Interviewer: The target is the thiamine biosynthesis protein ThiS from unclassified Candidatus Rokubacteria: MKVILRNPKREVQVAGGRRVKDVLRELEIIPETVLVIRGDTLVTADQMVTDDDTIELRPVMSGGSASRGAPRGEASGEMIGDAS

The starting design is a 76-residue minibinder: SSSRKRRISRIEMQKILLKSAKRAVEAGIRMSEEEKEREGRRLVAGYEVSPEMRRMAGRYFKEYFETWQELLRRRS

Structure prediction before any mutation:
Amino acid sequence: MKVILRNPKREVQVAGGRRVKDVLRELEIIPETVLVIRGDTLVTADQMVTDDDTIELRPVMSGGSASRGAPRGEASGEMIGDAS
Amino acid sequence: SSSRKRRISRIEMQKILLKSAKRAVEAGIRMSEEEKEREGRRLVAGYEVSPEMRRMAGRYFKEYFETWQELLRRRS
Repeated sequence: MKVILRNPKREVQVAGGRRVKDVLRELEIIPETVLVIRGDTLVTADQMVTDDDTIELRPVMSGGSASRGAPRGEASGEMIGDAS
Repeated sequence: SSSRKRRISRIEMQKILLKSAKRAVEAGIRMSEEEKEREGRRLVAGYEVSPEMRRMAGRYFKEYFETWQELLRRRS
């Protein structure tokens, strides 16, 4: 089966016939950090995929880096709109 | 009521949020970014979750809602 990744965008071939979480585990991806798209639908980590499936992984969280309101790059002059 | 709040795993929380986001999008419900995050937090209010998991619920719901909207637009 094909797995489409981001950052950088790349494609990986892995065995199907197992749960999405088992595929993610082989790729060393924490299931809670990604959305899994199969065709025109979202699937959960417990769902089965076959060798004919293609899934795309979309990041949900900006990684494990600190999100303490100090973004990388030009951090000076940060205008934080803390309106909820 | 004799119900007590139960703890849930992060994966169980994601399933709840995904199901609700799908239903809302399919029903044509419109939400602002703030309303999406608030709805995610509301949906887990019946469970015992840490403050951090509750904030993540808001972000998960928003991401699921927006992604599902995008996928449905491709079908029209």

Where do they meet?

Designer: The binder's first and third helices cover a patch of target strands and loops. Its center is hydrophobic, with Leu35, Ile37 and Leu42, and its rim includes the charged Glu32, Asp40, Asp46 and Arg58. All structures and binding effects here are computed estimates that only experiments could confirm.

Interviewer: The first round makes the binder mutations K15Y/R75N. Is affinity likely to rise or fall?

Designer: It likely falls. Binder Lys15 lies against target Thr44 and forms a salt bridge with Asp46, while binder Arg75 touches target Asp40. The variant has no reliable predicted pose. Removing two positive charges near acidic residues may be the cost, but neither mutation can be blamed alone. The start remains the working design.

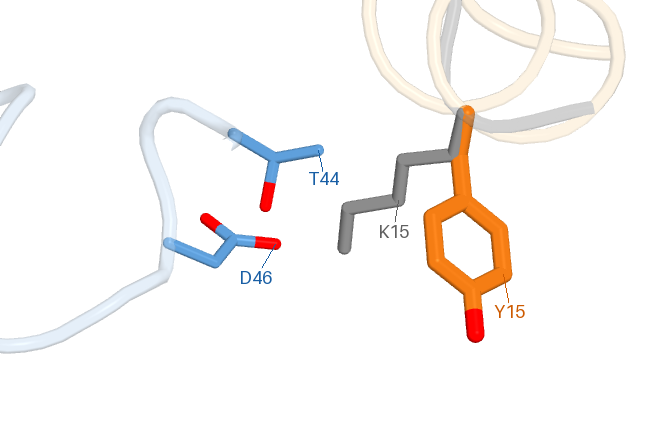
K15Y laid onto the earlier pose, with the old side chain gray, the new one orange, and target Thr44 and Asp46 blue. The close-ups each come from a single predicted structure, whose polar contacts are dashed; only those that persist from model to model count as bonds in the text.

Interviewer: Would G46P/Y64F hurt the interaction?

Designer: No, it probably stays about the same. Binder position 46 is in a loop and makes no steady target contact, and Phe64 meets target Leu35 just as Tyr64 does. That suggests the hydroxyl adds little. Neither mutation is kept.

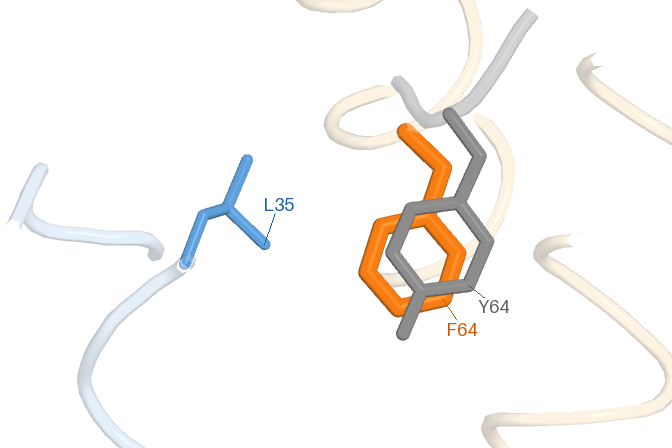
Y64F beside target Leu35.

Interviewer: Is Y64I likely to be harmful?

Designer: No, likely beneficial, and it joins the working design. Ile64, in the third helix, keeps the contact with target Leu35. Binder Arg10 gains a salt bridge to target Glu32, Tyr60 settles against that same residue, and Ile11 reaches target Asp46. A compact aliphatic side chain may seat the helix better than a ring.

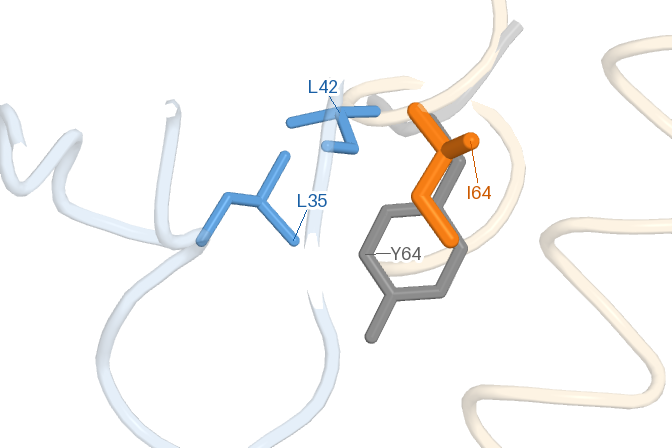
Y64I with target Leu35 and Leu42.

Interviewer: What does L18I/E63V do to affinity?

Designer: Predicted affinity increases, and both are carried forward. Binder position 18 touches target Leu42 before and after. Glu63 lies against target Leu35 and Val60, whereas Val63 meets Arg58 and Val60. Taking a charge out of hydrophobic surroundings could help, though this round cannot divide the credit.

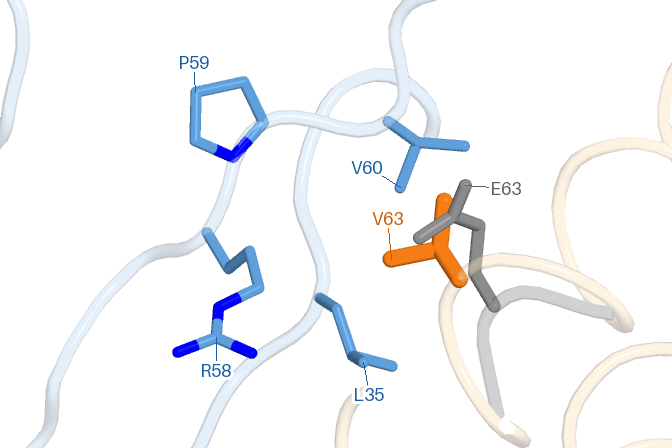
E63V with target Leu35, Arg58, Pro59 and Val60.

Interviewer: Does L71S gain or lose affinity?

Designer: It is predicted to lose a great deal. Binder Leu71 rests on target Ile37, and with serine no dependable pose emerges. A small polar side chain presumably leaves that hydrophobic surface uncovered. Leucine stays.

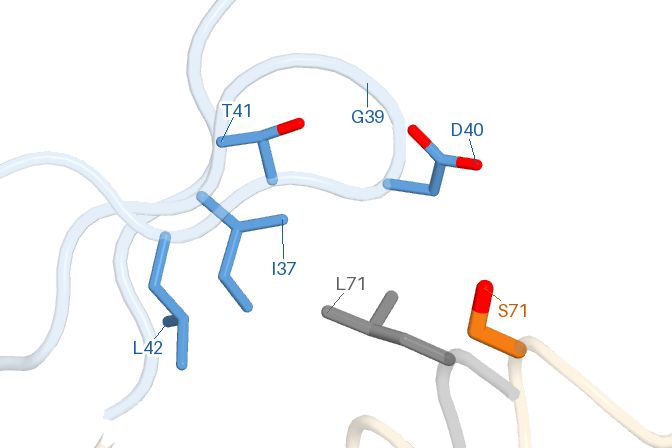
L71S with target Ile37, Gly39, Asp40, Thr41 and Leu42.

Interviewer: Would I18L hurt the interaction?

Designer: Yes, it likely does, so Ile18 stays. Both side chains touch target Leu42, and the variant even regains a contact between binder Trp68 and target Thr41. The contacts don't explain the drop, but this reversal isolates a preference for isoleucine, perhaps a matter of shape.

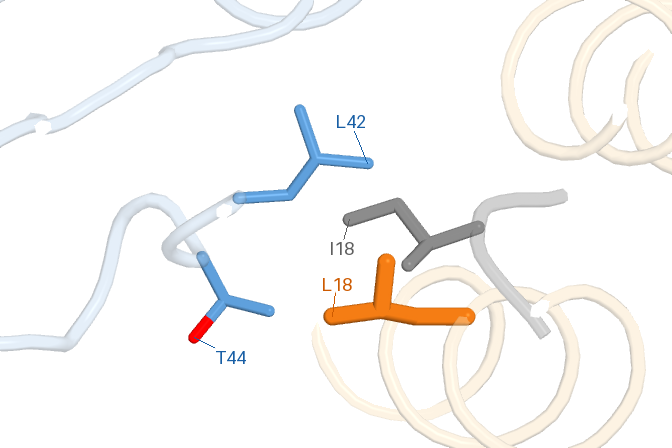
I18L with target Leu42 and Thr44.

Interviewer: Is R10V harmful to binding?

Designer: No, it is likely beneficial, and it is kept. Arg10, in the first helix, forms a salt bridge with target Glu32, while valine only touches that residue. The contacts offer no clear reason for the gain. An exposed salt bridge may be worth little, since water competes for both charges.

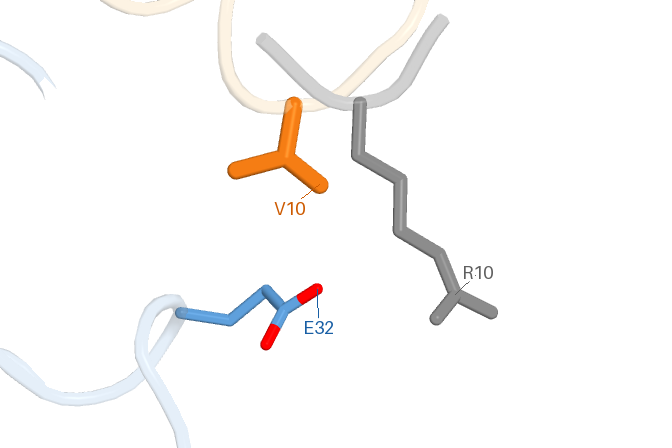
R10V beside target Glu32.

Interviewer: How does E70M affect affinity?

Designer: Computed affinity increases, and Met70 enters the working design. Binder Glu70 pairs with the charge of target Arg58, whereas methionine lies against that side chain. Binder Ile64 and Thr67 now reach target Leu42, and Trp68 reaches Thr41, although some other contacts go. The closer fit around Leu42 may outweigh the lost salt bridge.

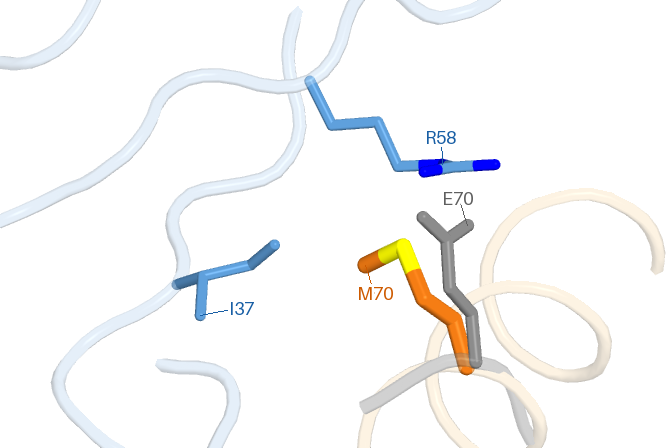
E70M with target Ile37 and Arg58, the old binder laid onto the new pose.

Interviewer: Is S2N likely to gain or lose affinity?

Designer: Likely neither. Binder position 2 is in the opening loop, with no steady target contact as either residue. The pose moves and binder Met56 leaves target Glu32, to no apparent effect. Ser2 stays.

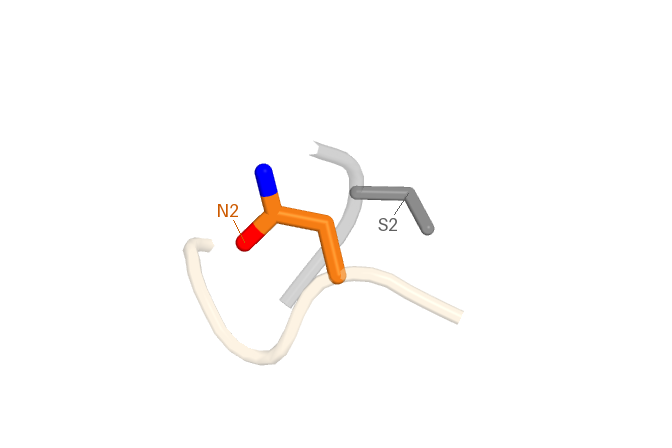
S2N, with the old binder laid onto the new pose and no target residue near enough to draw.

Interviewer: Would R41Y/V63W hurt the interaction?

Designer: Yes, it likely hurts, and both are dropped. Binder position 41, in the second helix, has no steady target contact either way. Trp63 keeps valine's contacts with target Leu35 and Val60, adds Pro59 and Met61, and hydrogen bonds to the Pro59 backbone. However, binder Ile64 loses target Leu42, and Met56 loses Glu32. The bulky ring may disturb the central packing, though Tyr41 could also contribute.

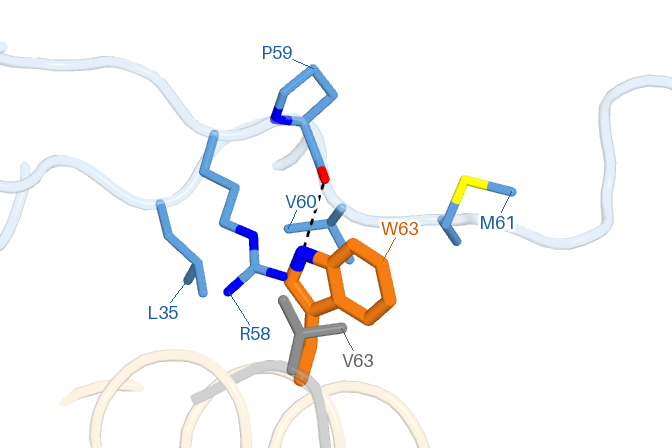
V63W with target Leu35, Arg58, Pro59, Val60 and Met61.

Interviewer: Is Y60M/M70E likely to be harmful?

Designer: Yes, likely harmful. Binder Met60 still touches target Val60 but cannot make tyrosine's hydrogen bond to the Glu32 backbone. Glu70 restores the salt bridge with target Arg58, and binder Ile64 loses target Leu42. Undoing E70M plausibly costs something, so the share due to Y60M is uncertain. Neither is kept.

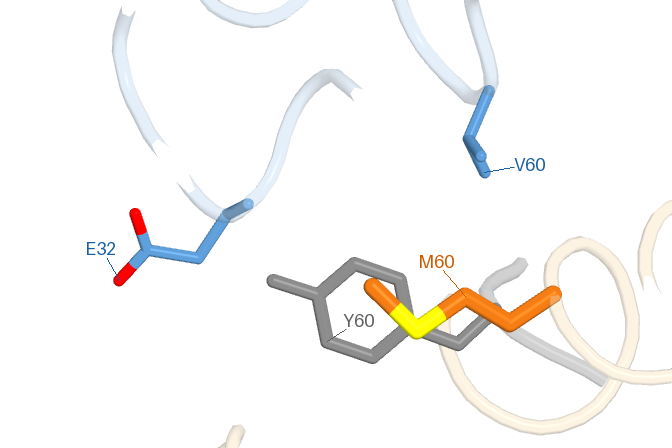
Y60M with target Glu32 and Val60.

Interviewer: What is the effect of R75Y?

Designer: Predicted affinity increases, and it joins the working design. Binder Arg75, at the end of the third helix, touches only target Asp40. In a shifted pose, tyrosine covers both Gly39 and Asp40 and hydrogen bonds to the Gly39 backbone. Glycine leaves the backbone accessible, which probably suits a flat ring with a hydroxyl.

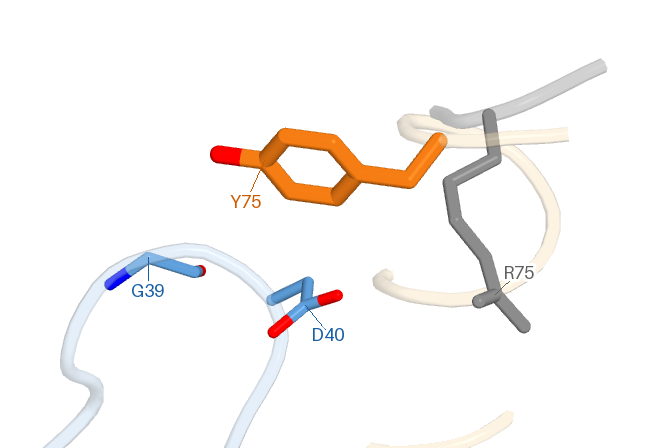
R75Y with target Gly39 and Asp40, the old binder laid onto the new pose.

Interviewer: Does I64R gain or lose affinity?

Designer: It likely loses heavily. Binder Ile64 sits against target Leu35, and the arginine variant cannot be placed with confidence. Tyrosine, phenylalanine and isoleucine all offer that leucine a nonpolar surface, whereas arginine would probably bury a long, charged side chain. Ile64 stays.

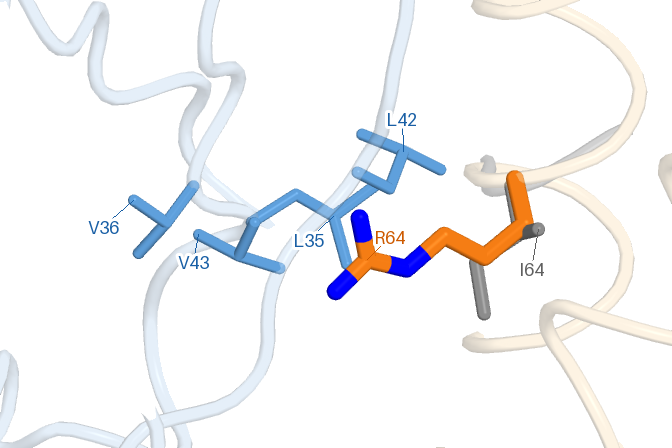
I64R laid onto the earlier pose, with target Leu35, Val36, Leu42 and Val43.

Interviewer: Would I18V hurt the interaction?

Designer: Yes, the predicted loss is large, so it is dropped. Binder Val18 still touches target Leu42, but the pose shifts. Valine is one carbon shorter and may leave the space underfilled. With leucine also less favored, both size and branching seem to matter.

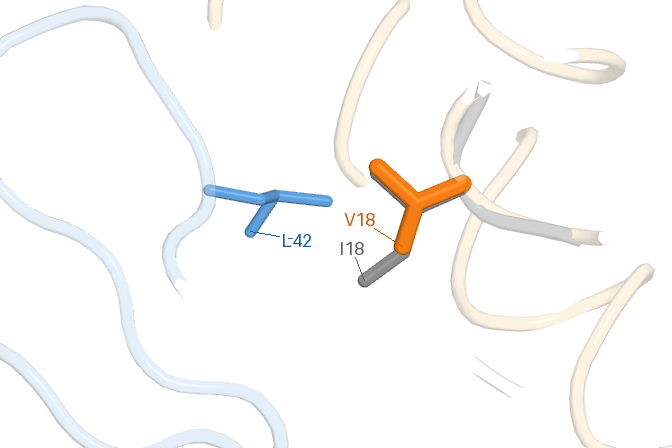
I18V beside target Leu42, the old binder laid onto the new pose.

Interviewer: Is E52Q harmful?

Designer: No, likely neutral. Binder position 52, early in the third helix, makes no steady target contact with or without its charge. Glu52 stays.

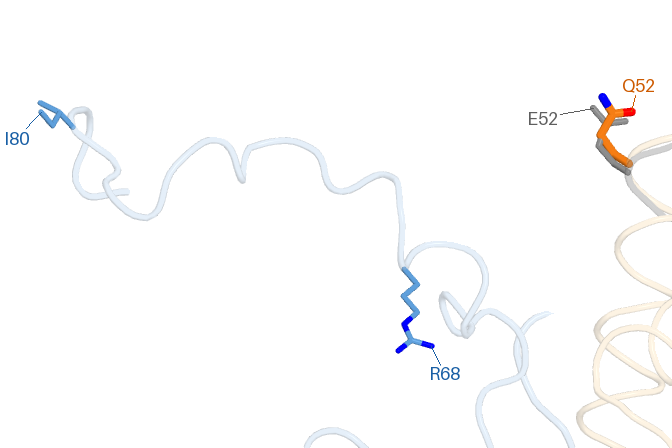
E52Q with target Arg68 and Ile80.

Interviewer: How does V10I affect affinity?

Designer: It has no discernible effect in the predictions. Binder Val10 now only grazes target Glu32. Isoleucine makes fuller contact, and binder Met56 picks up target Met61, but these peripheral additions seem to count for little. Val10 stays.

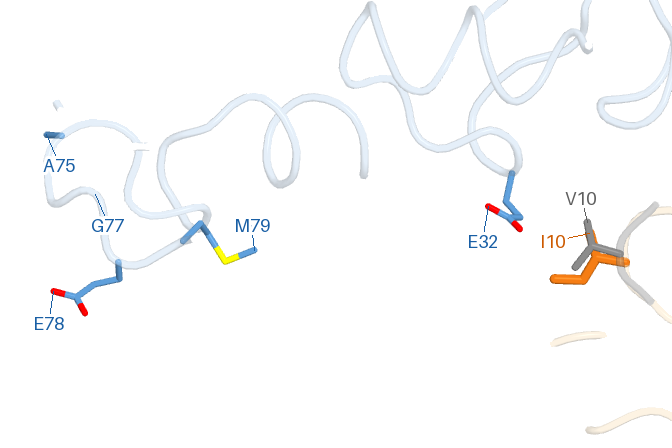
V10I with target Glu32, Ala75, Gly77, Glu78 and Met79.

Interviewer: Does V10F gain or lose affinity?

Designer: Neither, as affinity probably holds. Binder Phe10 also lies against target Glu32, with a shift in pose. The position appears to accept nonpolar side chains of quite different sizes, and the working design is unchanged.

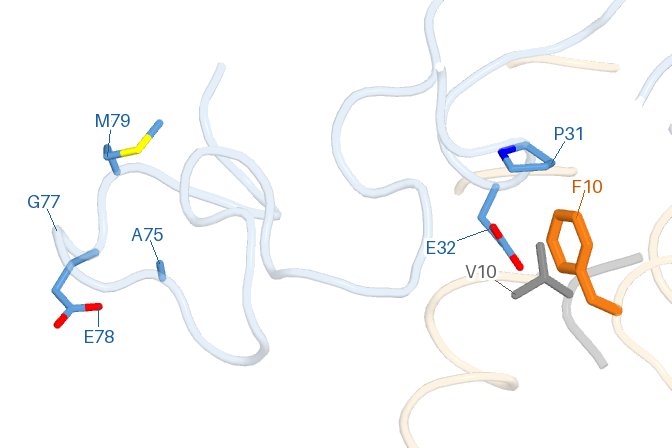
V10F with target Pro31, Glu32, Ala75, Gly77, Glu78 and Met79.

Interviewer: Would L71N hurt the interaction?

Designer: Yes, it likely hurts badly, and it is dropped. Binder Leu71 nestles among target Ile37, Asp40 and Thr41, and asparagine yields no trustworthy pose. Asparagine is close to leucine in size yet fares poorly like serine, which suggests the position needs hydrophobic character.

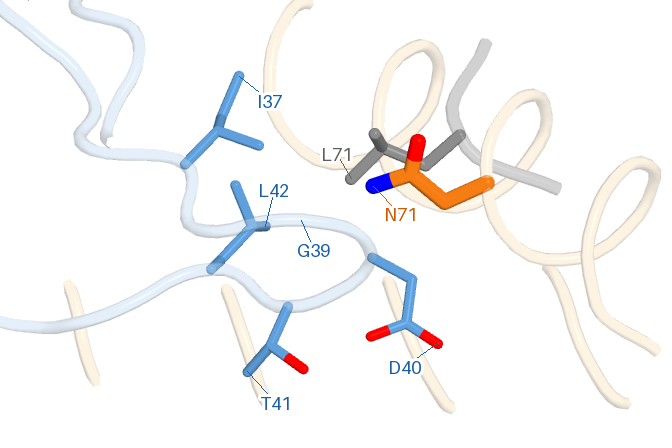
L71N with target Ile37, Gly39, Asp40, Thr41 and Leu42.

Interviewer: Which design is best overall?

Designer: The one carrying R10V/L18I/E63V/Y64I/E70M/R75Y, which has a confidently modelled interface and is predicted to bind far better than the start: SSSRKRRISVIEMQKILIKSAKRAVEAGIRMSEEEKEREGRRLVAGYEVSPEMRRMAGRYFKVIFETWQMLLRRYS

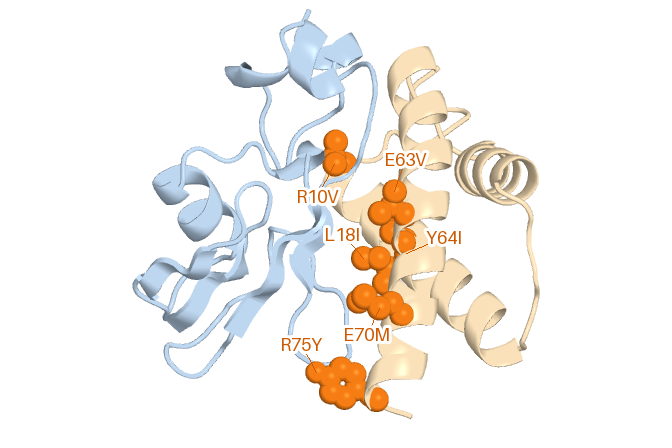
The final complex, with the target pale blue, the binder pale orange and the side chains that differ from the start as orange spheres.

Interviewer: What does this target want from a binder?

Designer: The predictions favor a closely fitted hydrophobic center: binder Ile18 on target Leu42, Ile64 on Leu35 and Leu71 on Ile37. Binder Val63, Thr67 and Trp68 fill in around them, although their individual worth is not isolated.

At the rim, they favor methionine at binder position 70, a nonpolar residue at 10, and Tyr75 hydrogen bonding to the target's Gly39 backbone. The best model also has binder Tyr60 bonded to the Glu32 backbone, and salt bridges from binder Lys15 and Arg74 to target Asp46 and Glu56, none tested alone.

They argue against small or polar residues at binder position 71, arginine at 64, valine or leucine at 18, and possibly a bulky ring at 63. Extra contacts and salt bridges do not reliably raise predicted affinity here, and the fit of the central side chains appears to matter most.